An antibody facing this site on archaeal peptidyl-tRNA hydrolase must grip a largely polar surface. The site is made mostly of loops beside a short stretch of helix, with acidic and basic side chains close together and few large hydrophobic groups to bury.

Target sequence: MKQAIVARTDIGMGQGKLAAQVAHASLSAYEKADSQLRRQWKDGGQKKVVLKGESERQLHELAEIADSDGIPNALVRDAGHTQLEPGTVTALAVGPAADDRVDRVTGDLSLF

Starting antibody variable domains: VH: QVQLVQSGAEVKKPGASVKVSCKAFGYTDTNYLMHWVRQAPGQGLEWVGWIDPEDGDTNYAQKFQGRVTMTRDTSISTAYMELSRLRSDDTAVYYCARRTHMHLALAIWGQGTMVTVSS VL: DIQMTQSPSSVSASVGDRVTIACRASESIRNSLNWYQQRPGKAPQLLIYAASKLHSGVPSRFSGSGSGTDFTLTINSLQPEDFATYYCQQHYDPPRTFGGGTKLEIK

The two are predicted to dock like this:
């Protein structure tokens, strides 16, 4: 069980903003998972990996793949209070789900 | 508030290399990506790539892949773009540019560096 | 690569006129489009971000509209200082491509 969080590298988020966006994505995708997935992931230590996303297009495409495979996912948009214009796509969380299912969506991406 | 100042004009022969510098002055609260954009005489704008000054990560337009190298020296707030194996069609003004904290668009531009490639 | 097509390539207009410049993306870029003004011999200057948002300090006679593939820059009540070349630019996917430019000439 793991969750992969794809954070954009092409917009230059500061460390605090990046951390907040990653946290938001993780929670939002968890809330979309069914109760069995939530329990298994929490009980297993909530394994997460943060990966490099190269563009807004890539995050949308990965979200579509995750949706088509029935994997819980959340695309995060910034509220626009600091550093970014409102609605800026910042991160995508894929999972929690089985490692091999998450890897089919994000396995080609580099660690952040 | 932030100003970008670039190195002076360069004249090069075909096959040579050029290294353009871009130094940031003034207040900066975040190390935003430094973009490089060029403009051949009488032509439009062409994106070359960006460098992340925090970790040195880069993204280059495929047209320049293998010929461009972007680097930085954070101790002097300076980014560099080096273009190798110069051709006459590399003659252009080369700009550095970056965003502000307000939005993602490139709001801050250097003055430009003219690079002329001729035999 | 996402191609950005601007039209017209040039336009002549009088002070006080309304001018409209079009930009078309080869595929949807949602609202990830910027407009820049470049005066002769100067670096580009940001006008519009996120397709329609006015950058700080830009006069309200400038406006942007559109989403997806079709975008428009409008200058209401053209002023002498608006004589420049205008570029659209997408940042939806790398490489970050610019339109070919529209040169605005004052009659």
């Amino acid at each position: 069980m793991k969750q992969a969080i794809v954070a954009r590298t092409d917009i230059g988020m500061g460390q605090g903003k990046l951390a907040a966006q990653v946290a938001h994505a993780s929670l939002s995708a968890y809330e979309k998972a069914d109760s069995q997935l939530r329990r298994q992931w929490k009980d297993g230590g909530q394994k997460k990996v943060v990966l490099k996303g190269e563009s807004e297009r890539q995050l949308h495409e990965l979200a579509e793949i995750a949706d088509s495979d029935g994997i819980p996912n959340a695309l995060v948009r910034d509220a626009g209070h600091t550093q970014l214009e409102p609605g800026t796509v910042t991160a995508l969380a894929v999972g929690p789900a089985a490692d091999d299912r998450v890897d089919r969506v994000t396995g080609d991406l580099s660690l952040f | 508030q932030v100003q970008l100042v670039q190195s002076g004009a360069e004249v090069k022969k075909p096959g040579a290399s050029v290294k353009v510098s871009c130094k940031a002055f003034g207040y900066t609260d975040t190390n935003y990506l430094m973009h490089w954009v060029r403009q051949a005489p009488g032509q439009g704008l062409e994106w070359v790539g960006w460098i992340d000054p925090e970790d040195g990560d880069t993204n280059y337009a495929q047209k320049f892949q293998g010929r461009v190298t972007m680097t930085r020296d954070t101790s002097i707030s300076t980014a560099y773009m080096e273009l190798s194996r110069l051709r006459s069609d590399d003659t252009a003004v080369y700009y550095c540019a970056r965003r502000t904290h307000m939005h993602l668009a490139l709001a801050i531009w250097g003055q430009g560096t003219m690079v002329t490639v001729s035999s | 690569d996402i191609q950005m097509t601007q039209s017209p390539s040039s336009v002549s207009a009088s002070v006080g006129d309304r001018v409209t410049i079009a930009c078309r993306a080869s595929e949807s870029i949602r609202n990830s489009l910027n407009w820049y003004q470049q005066r002769p011999g100067k670096a580009p200057q940001l006008l519009i971000y996120a397709a329609s948002k006015l950058h700080s300090g830009v006069p309200s006679r400038f406006s942007g509209s559109g989403s997806g593939t079709d975008f428009t820059l409008t200058i209401n009540s053209l002023q002498p200082e608006d004589f420049a070349t205008y570029y659209c630019q997408q940042h939806y996917d790398p490489p970050r491509t610019f339109g070919g430019g529209t040169k605005l000439e004052i009659k």

Residues are numbered sequentially along each chain. All structures and binding effects here are model predictions, and experiments might show something different.

At the start, the heavy chain lies mainly against the target loops around Ile11 and Glu85, while the light chain meets the helix bearing Glu56, Arg57 and His60. Each step modifies the parent, meaning the best design so far, and is compared with it.

## Step 1: Light-chain P94T

Light-chain P94T is predicted to be helpful. The proline in CDR-L3 only grazes target Glu54 and Ser55, whereas threonine forms a hydrogen bond to the Glu54 backbone. Proline has no donor to offer, so this bond plausibly explains the gain. Nearby, light-chain Tyr92 adds a backbone hydrogen bond with target Glu56. The substitution is carried forward.

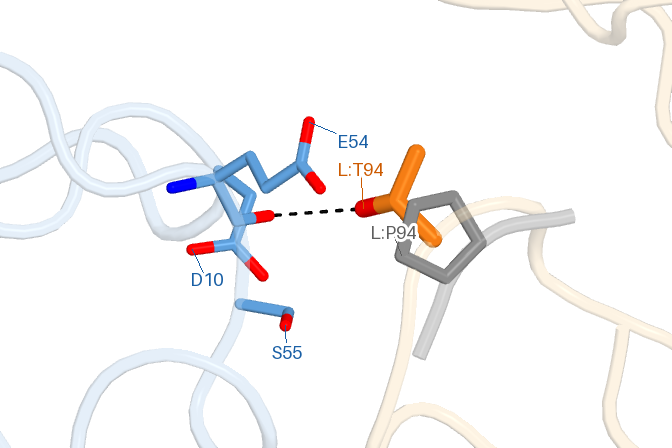
Light-chain P94T beside target Asp10, Glu54 and Ser55, with the old side chain gray, the new one orange and target residues blue. Here and below, any dashes link polar atoms that lie close in one sampled model; only those that persist from model to model count as bonds in the text.

## Step 2: Heavy-chain D57L + light-chain Y92G

With heavy-chain D57L + light-chain Y92G, the antibody is predicted to bind far worse. In the parent, the aspartate forms a salt bridge with target Lys52, and the tyrosine lies against target Glu56, Arg57 and His60. Leucine removes the charge and glycine removes the ring. The variant cannot be placed reliably on the target, and either change could be responsible.

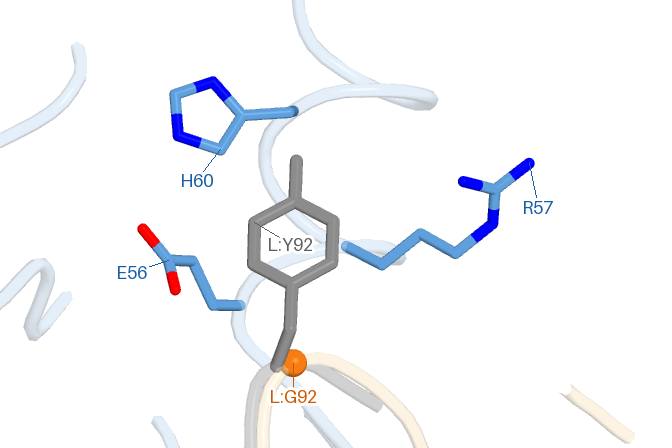
Light-chain Y92G with target Glu56, Arg57 and His60.

## Step 3: Light-chain E27A + R96K

Light-chain E27A + R96K is predicted to be harmless, with no gain to carry forward. Alanine gives up the glutamate's salt bridge to target Arg57, which light-chain Ile2 now contacts. Lysine keeps the arginine's salt bridge to target Asp10 but loses the hydrogen bond to its backbone. Neither lost interaction appears essential.

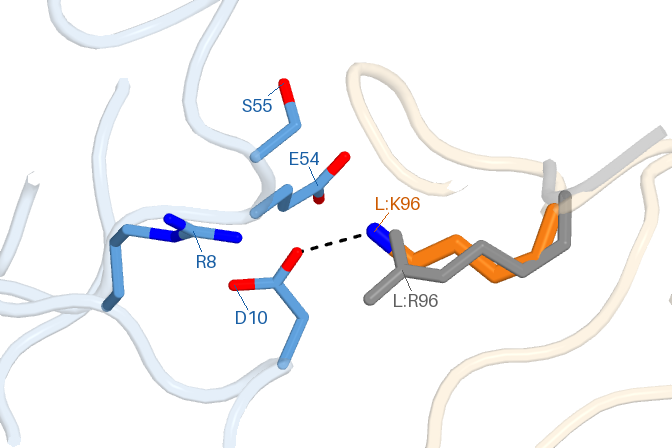
Light-chain R96K with target Arg8, Asp10, Glu54 and Ser55.

## Step 4: Light-chain Y92R

Light-chain Y92R is predicted to be very harmful. Arginine retains the backbone hydrogen bonds to target Glu56 and Arg57 and adds a salt bridge to Glu56, but the tyrosine's packing against Arg57 and His60 disappears. The antibody shifts, and light-chain Ser32 loses its hydrogen bond to target Glu56. A new charge pair seems a poor exchange for a broad ring resting on the helix.

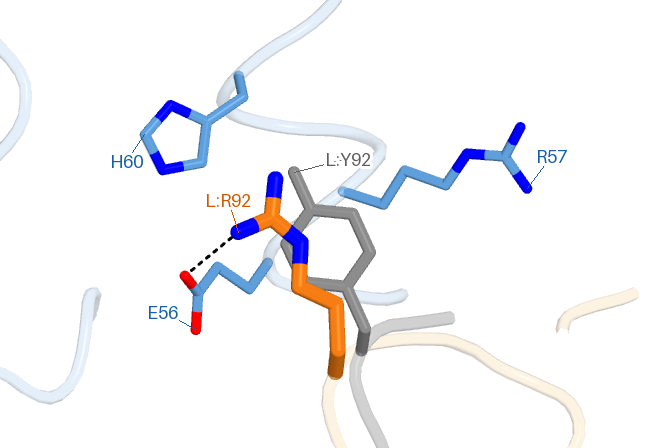
Light-chain Y92R beside target Glu56, Arg57 and His60.

## Step 5: Heavy-chain L104H

The heavy-chain L104H variant is predicted to bind much worse. Leucine at this CDR-H3 position contacts both Ile11 and Glu85 of the target, while histidine keeps only Ile11. A flat, polar ring probably fits this space less well than leucine's branched hydrocarbon.

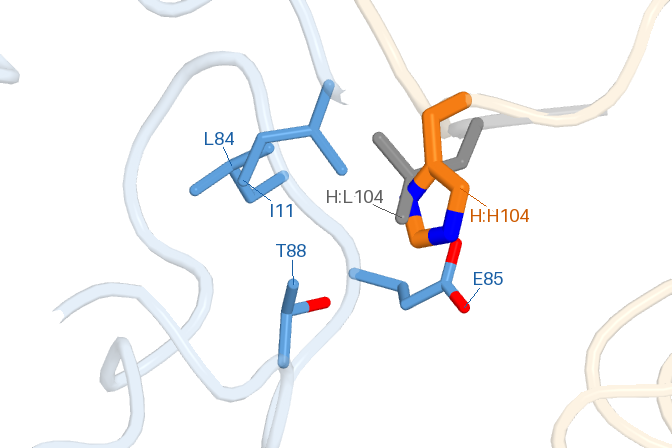
Heavy-chain L104H with target Ile11, Leu84, Glu85 and Thr88.

## Step 6: Heavy-chain H103Y

Heavy-chain H103Y leaves predicted binding about the same, and the parent stays. Histidine and tyrosine both rest against target Glu85, so the larger ring appears to add nothing useful.

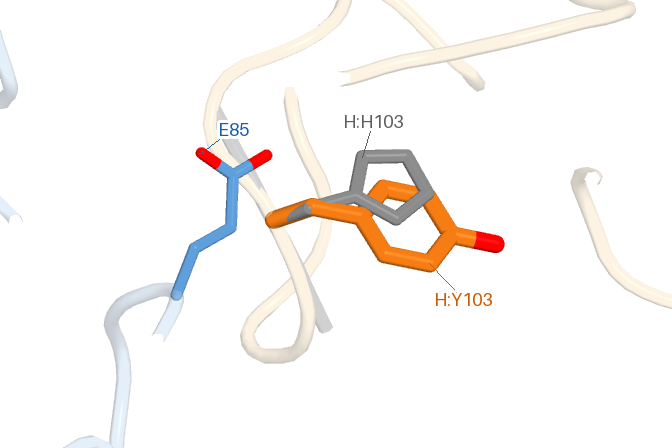
Heavy-chain H103Y beside target Glu85.

## Step 7: Heavy-chain L104I + light-chain D93W

Together, heavy-chain L104I + light-chain D93W are predicted to be severely harmful. Isoleucine moves the branch point of a side chain that meets target Ile11 and Glu85. Bulky, neutral tryptophan replaces an aspartate that hydrogen-bonds to target Ser55 and pairs with Arg57. No dependable model of the complex emerges, and the two effects cannot be separated.

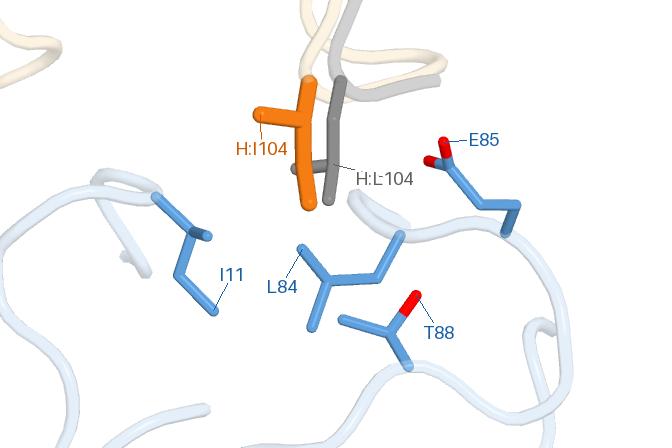
Heavy-chain L104I with target Ile11, Leu84, Glu85 and Thr88.

## Step 8: Heavy-chain R99I

Heavy-chain R99I is predicted to be neutral and is not retained. The CDR-H3 arginine donates hydrogen bonds to the backbone of target Ile11 and Gln83. Isoleucine instead packs against Ile11, as heavy-chain Leu33 now does too. This nonpolar contact may offset the lost bonds and some lost packing at target Glu85.

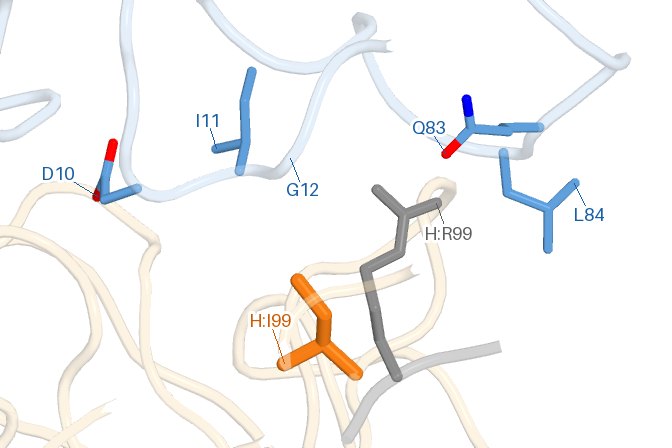
Heavy-chain R99I with target Asp10, Ile11, Gly12, Gln83 and Leu84.

## Step 9: Heavy-chain L104R

Heavy-chain L104R is predicted to bind far worse than the parent. Arginine keeps the leucine's contacts, reaches target Leu84 and Thr88, and forms a salt bridge with Glu85. However, it also brings a positive charge close to target Arg8. Repulsion and the cost of stripping water from a charged group may outweigh the added contacts.

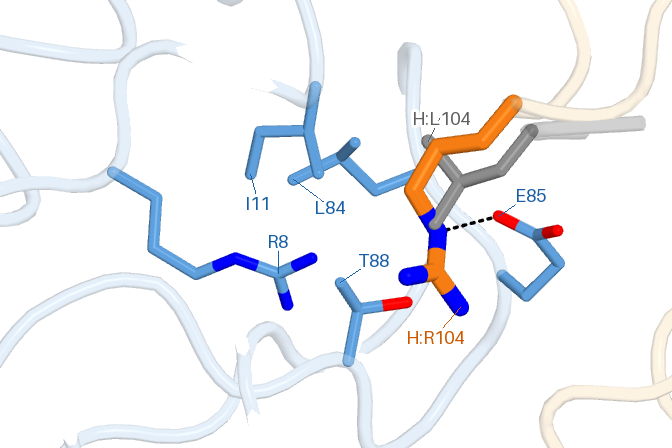
Heavy-chain L104R with target Arg8, Ile11, Leu84, Glu85 and Thr88.

## Step 10: Heavy-chain R99V

Heavy-chain R99V is predicted to be harmless but does not displace the parent. Valine loses the arginine's hydrogen bonds and makes no lasting contact of its own. Heavy-chain Leu33 and Met102 both gain contact with target Ile11, suggesting that neighbors can compensate.

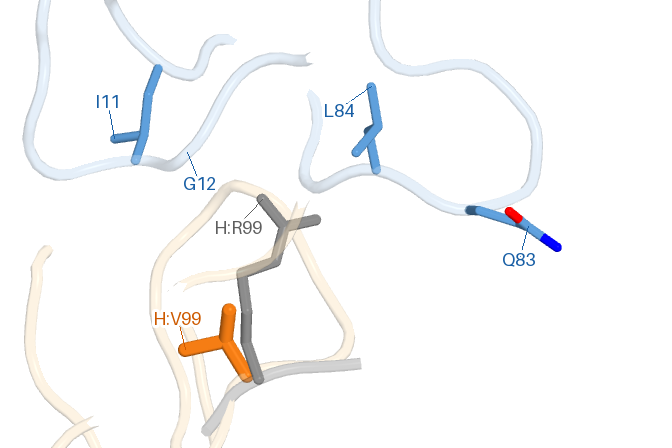
Heavy-chain R99V with target Ile11, Gly12, Gln83 and Leu84.

## Step 11: Light-chain R96E

The charge reversal light-chain R96E is predicted to make little difference, so the parent stands. Arginine pairs with target Asp10 but also lies near target Arg8, while glutamate engages neither consistently. The original attraction and repulsion may roughly cancel.

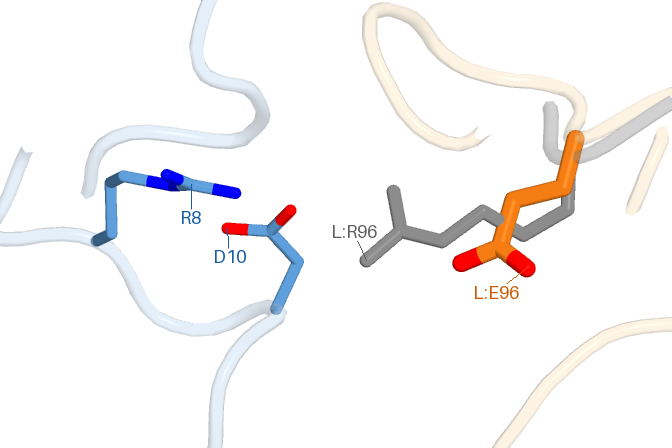
Light-chain R96E with target Arg8 and Asp10.

## Step 12: Heavy-chain H101D + H103T

Heavy-chain H101D + H103T is predicted to bind better. At position 101, aspartate only brushes target Gln83 and Leu84, as histidine does. At position 103, threonine replaces ring packing against target Glu85 with a hydrogen bond. A small hydroxyl donor suits an acidic partner, although neither substitution is tested alone and the gain belongs to the pair. Both join the parent.

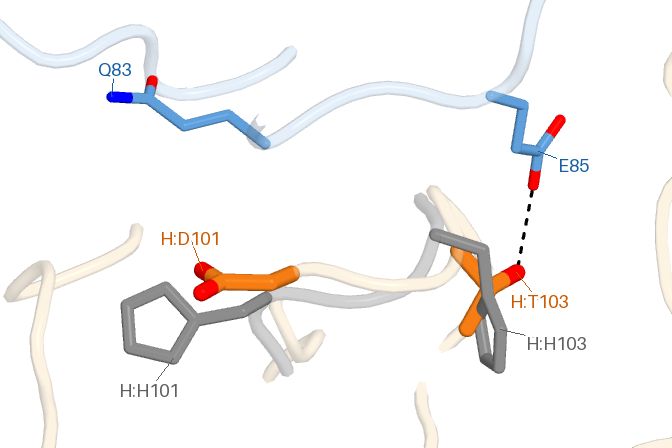
Heavy-chain H101D + H103T with target Gln83 and Glu85.

## Step 13: Heavy-chain D52N

Heavy-chain D52N, in CDR-H2, is predicted to be helpful and is carried forward. Neither aspartate nor asparagine holds a contact with the target, so direct interactions do not explain the result. Elsewhere, heavy-chain Met102 gains packing against target Gly80, His81 and Thr82. Removing the charge may indirectly change how CDR-H3 settles.

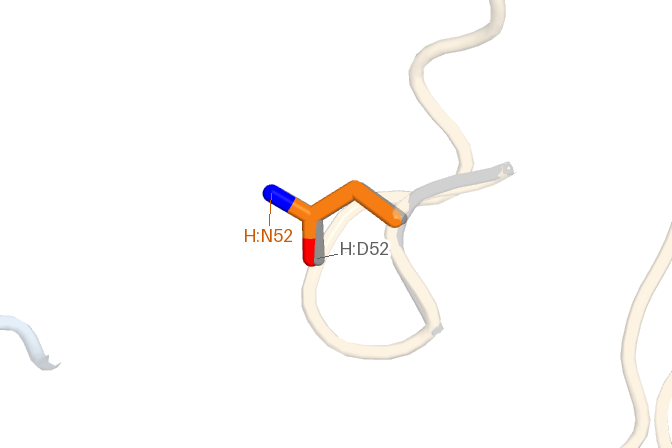
Heavy-chain D52N, with no target residue near enough to be drawn.

## Step 14: Heavy-chain L104E + light-chain Y92R

Combining heavy-chain L104E + light-chain Y92R is predicted to be very harmful. Glutamate forms a salt bridge with target Arg8 but loses the leucine's packing and backbone hydrogen bond with Glu85. Arginine again pairs with target Glu56 and gives up His60. The damage cannot be apportioned, but complementary charges apparently fail to replace the fit of the original side chains.

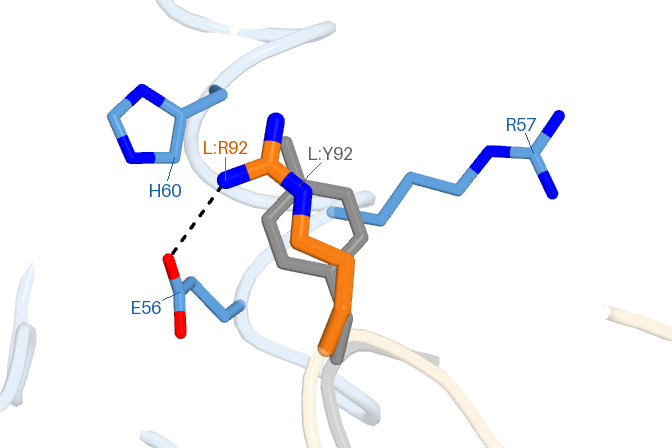
Light-chain Y92R with target Glu56, Arg57 and His60.

## Step 15: Heavy-chain D57E + M102D

The heavy-chain D57E + M102D variant is predicted to bind worse. Glutamate preserves the salt bridge to target Lys52. The parent's methionine lies along target Gly80 through Gln83 and shares a backbone hydrogen bond with Gln83, whereas the shorter, charged aspartate merely skims Glu85. Losing that loop contact is a plausible cause, though D57E may contribute.

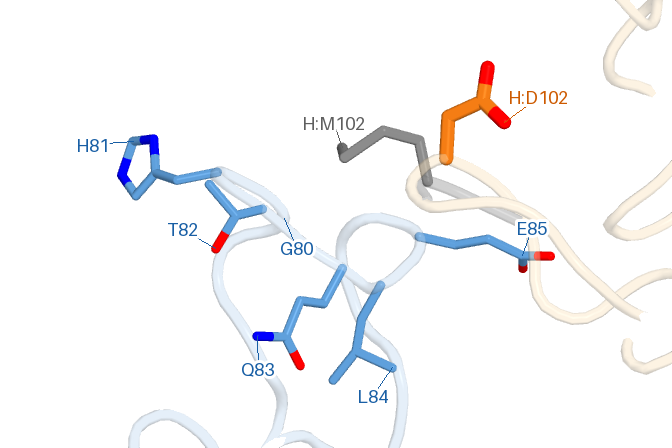
Heavy-chain M102D beside the target segment from Gly80 to Glu85.

## Step 16: Heavy-chain D57E + light-chain R30Y

Far worse binding is predicted for heavy-chain D57E + light-chain R30Y. Glutamate still pairs with target Lys52. In CDR-L1, tyrosine keeps the arginine's packing against target His60 and removes a like charge near Arg77, but loses the hydrogen bond to His60. Heavy-chain Met102 also lets go of target Gly80, His81 and Thr82. These losses may explain the decline, but neither substitution can be singled out.

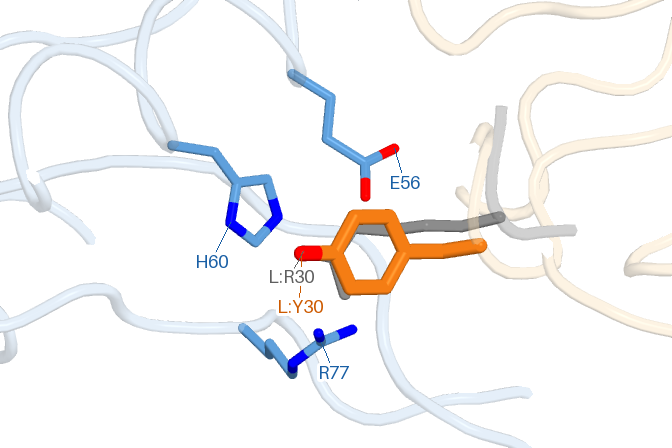
Light-chain R30Y with target Glu56, His60 and Arg77.

## Step 17: Light-chain Y92Q

Light-chain Y92Q is predicted to be harmful. Glutamine still lies against target Glu56 and Arg57, but loses the contact with His60 and the backbone hydrogen bond with Glu56. Light-chain Arg30 also loses its hydrogen bond to target His60. As with arginine at this position, a flexible polar side chain seems unable to cover the helix as the ring does.

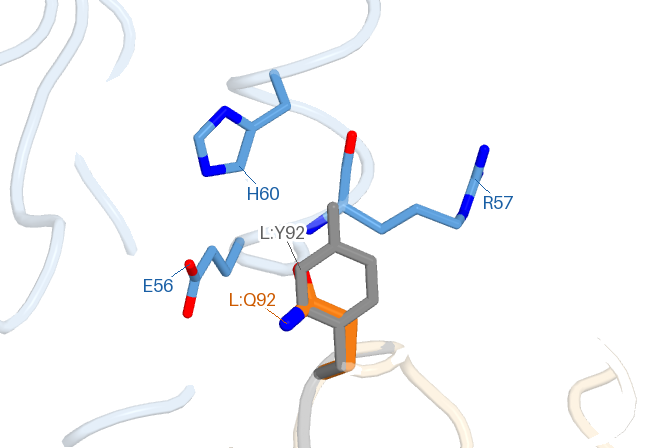
Light-chain Y92Q with target Glu56, Arg57 and His60.

## The resulting design

The best design is the parent established in step 13. It carries light-chain P94T and heavy-chain D52N + H101D + H103T, and is predicted to bind far better than the starting antibody.

Final sequences: VH: QVQLVQSGAEVKKPGASVKVSCKAFGYTDTNYLMHWVRQAPGQGLEWVGWINPEDGDTNYAQKFQGRVTMTRDTSISTAYMELSRLRSDDTAVYYCARRTDMTLALAIWGQGTMVTVSS VL: DIQMTQSPSSVSASVGDRVTIACRASESIRNSLNWYQQRPGKAPQLLIYAASKLHSGVPSRFSGSGSGTDFTLTINSLQPEDFATYYCQQHYDTPRTFGGGTKLEIK

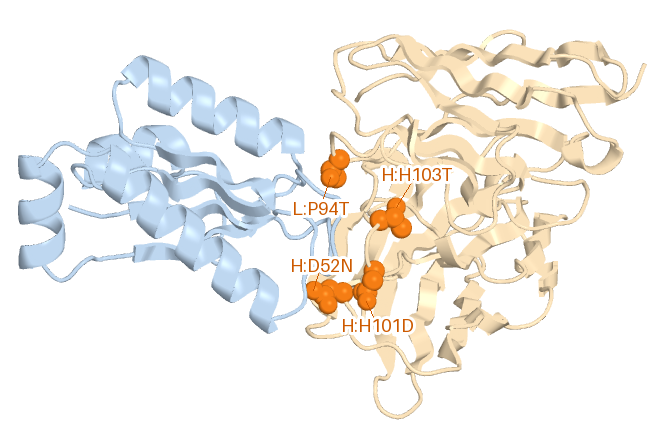
The whole final complex, with the target pale blue, the antibody pale orange and side chains that differ from the start as orange spheres.

The predictions most clearly favor keeping two side chains: the aromatic light-chain Tyr92 across target Glu56, Arg57 and His60, and the aliphatic heavy-chain Leu104 against target Ile11, Glu85 and Thr88. Around them, they favor a small hydrogen-bond donor at light-chain 94 and neutral asparagine at heavy-chain 52. Heavy-chain Thr103, which bonds to target Glu85, is favored in combination with heavy-chain Asp101.

Evidence from paired substitutions, which is less certain, supports keeping heavy-chain Met102 along the target loop from Gly80 to Gln83, heavy-chain Asp57 at target Lys52, light-chain Asp93 at target Arg57 and light-chain Arg30 at target His60. Heavy-chain 99 and light-chain 27 and 96 tolerate the replacements tried. The changes to avoid are charged or polar replacements for heavy-chain Leu104 and loss of the ring at light-chain 92, which are predicted to weaken binding even when they create a new salt bridge.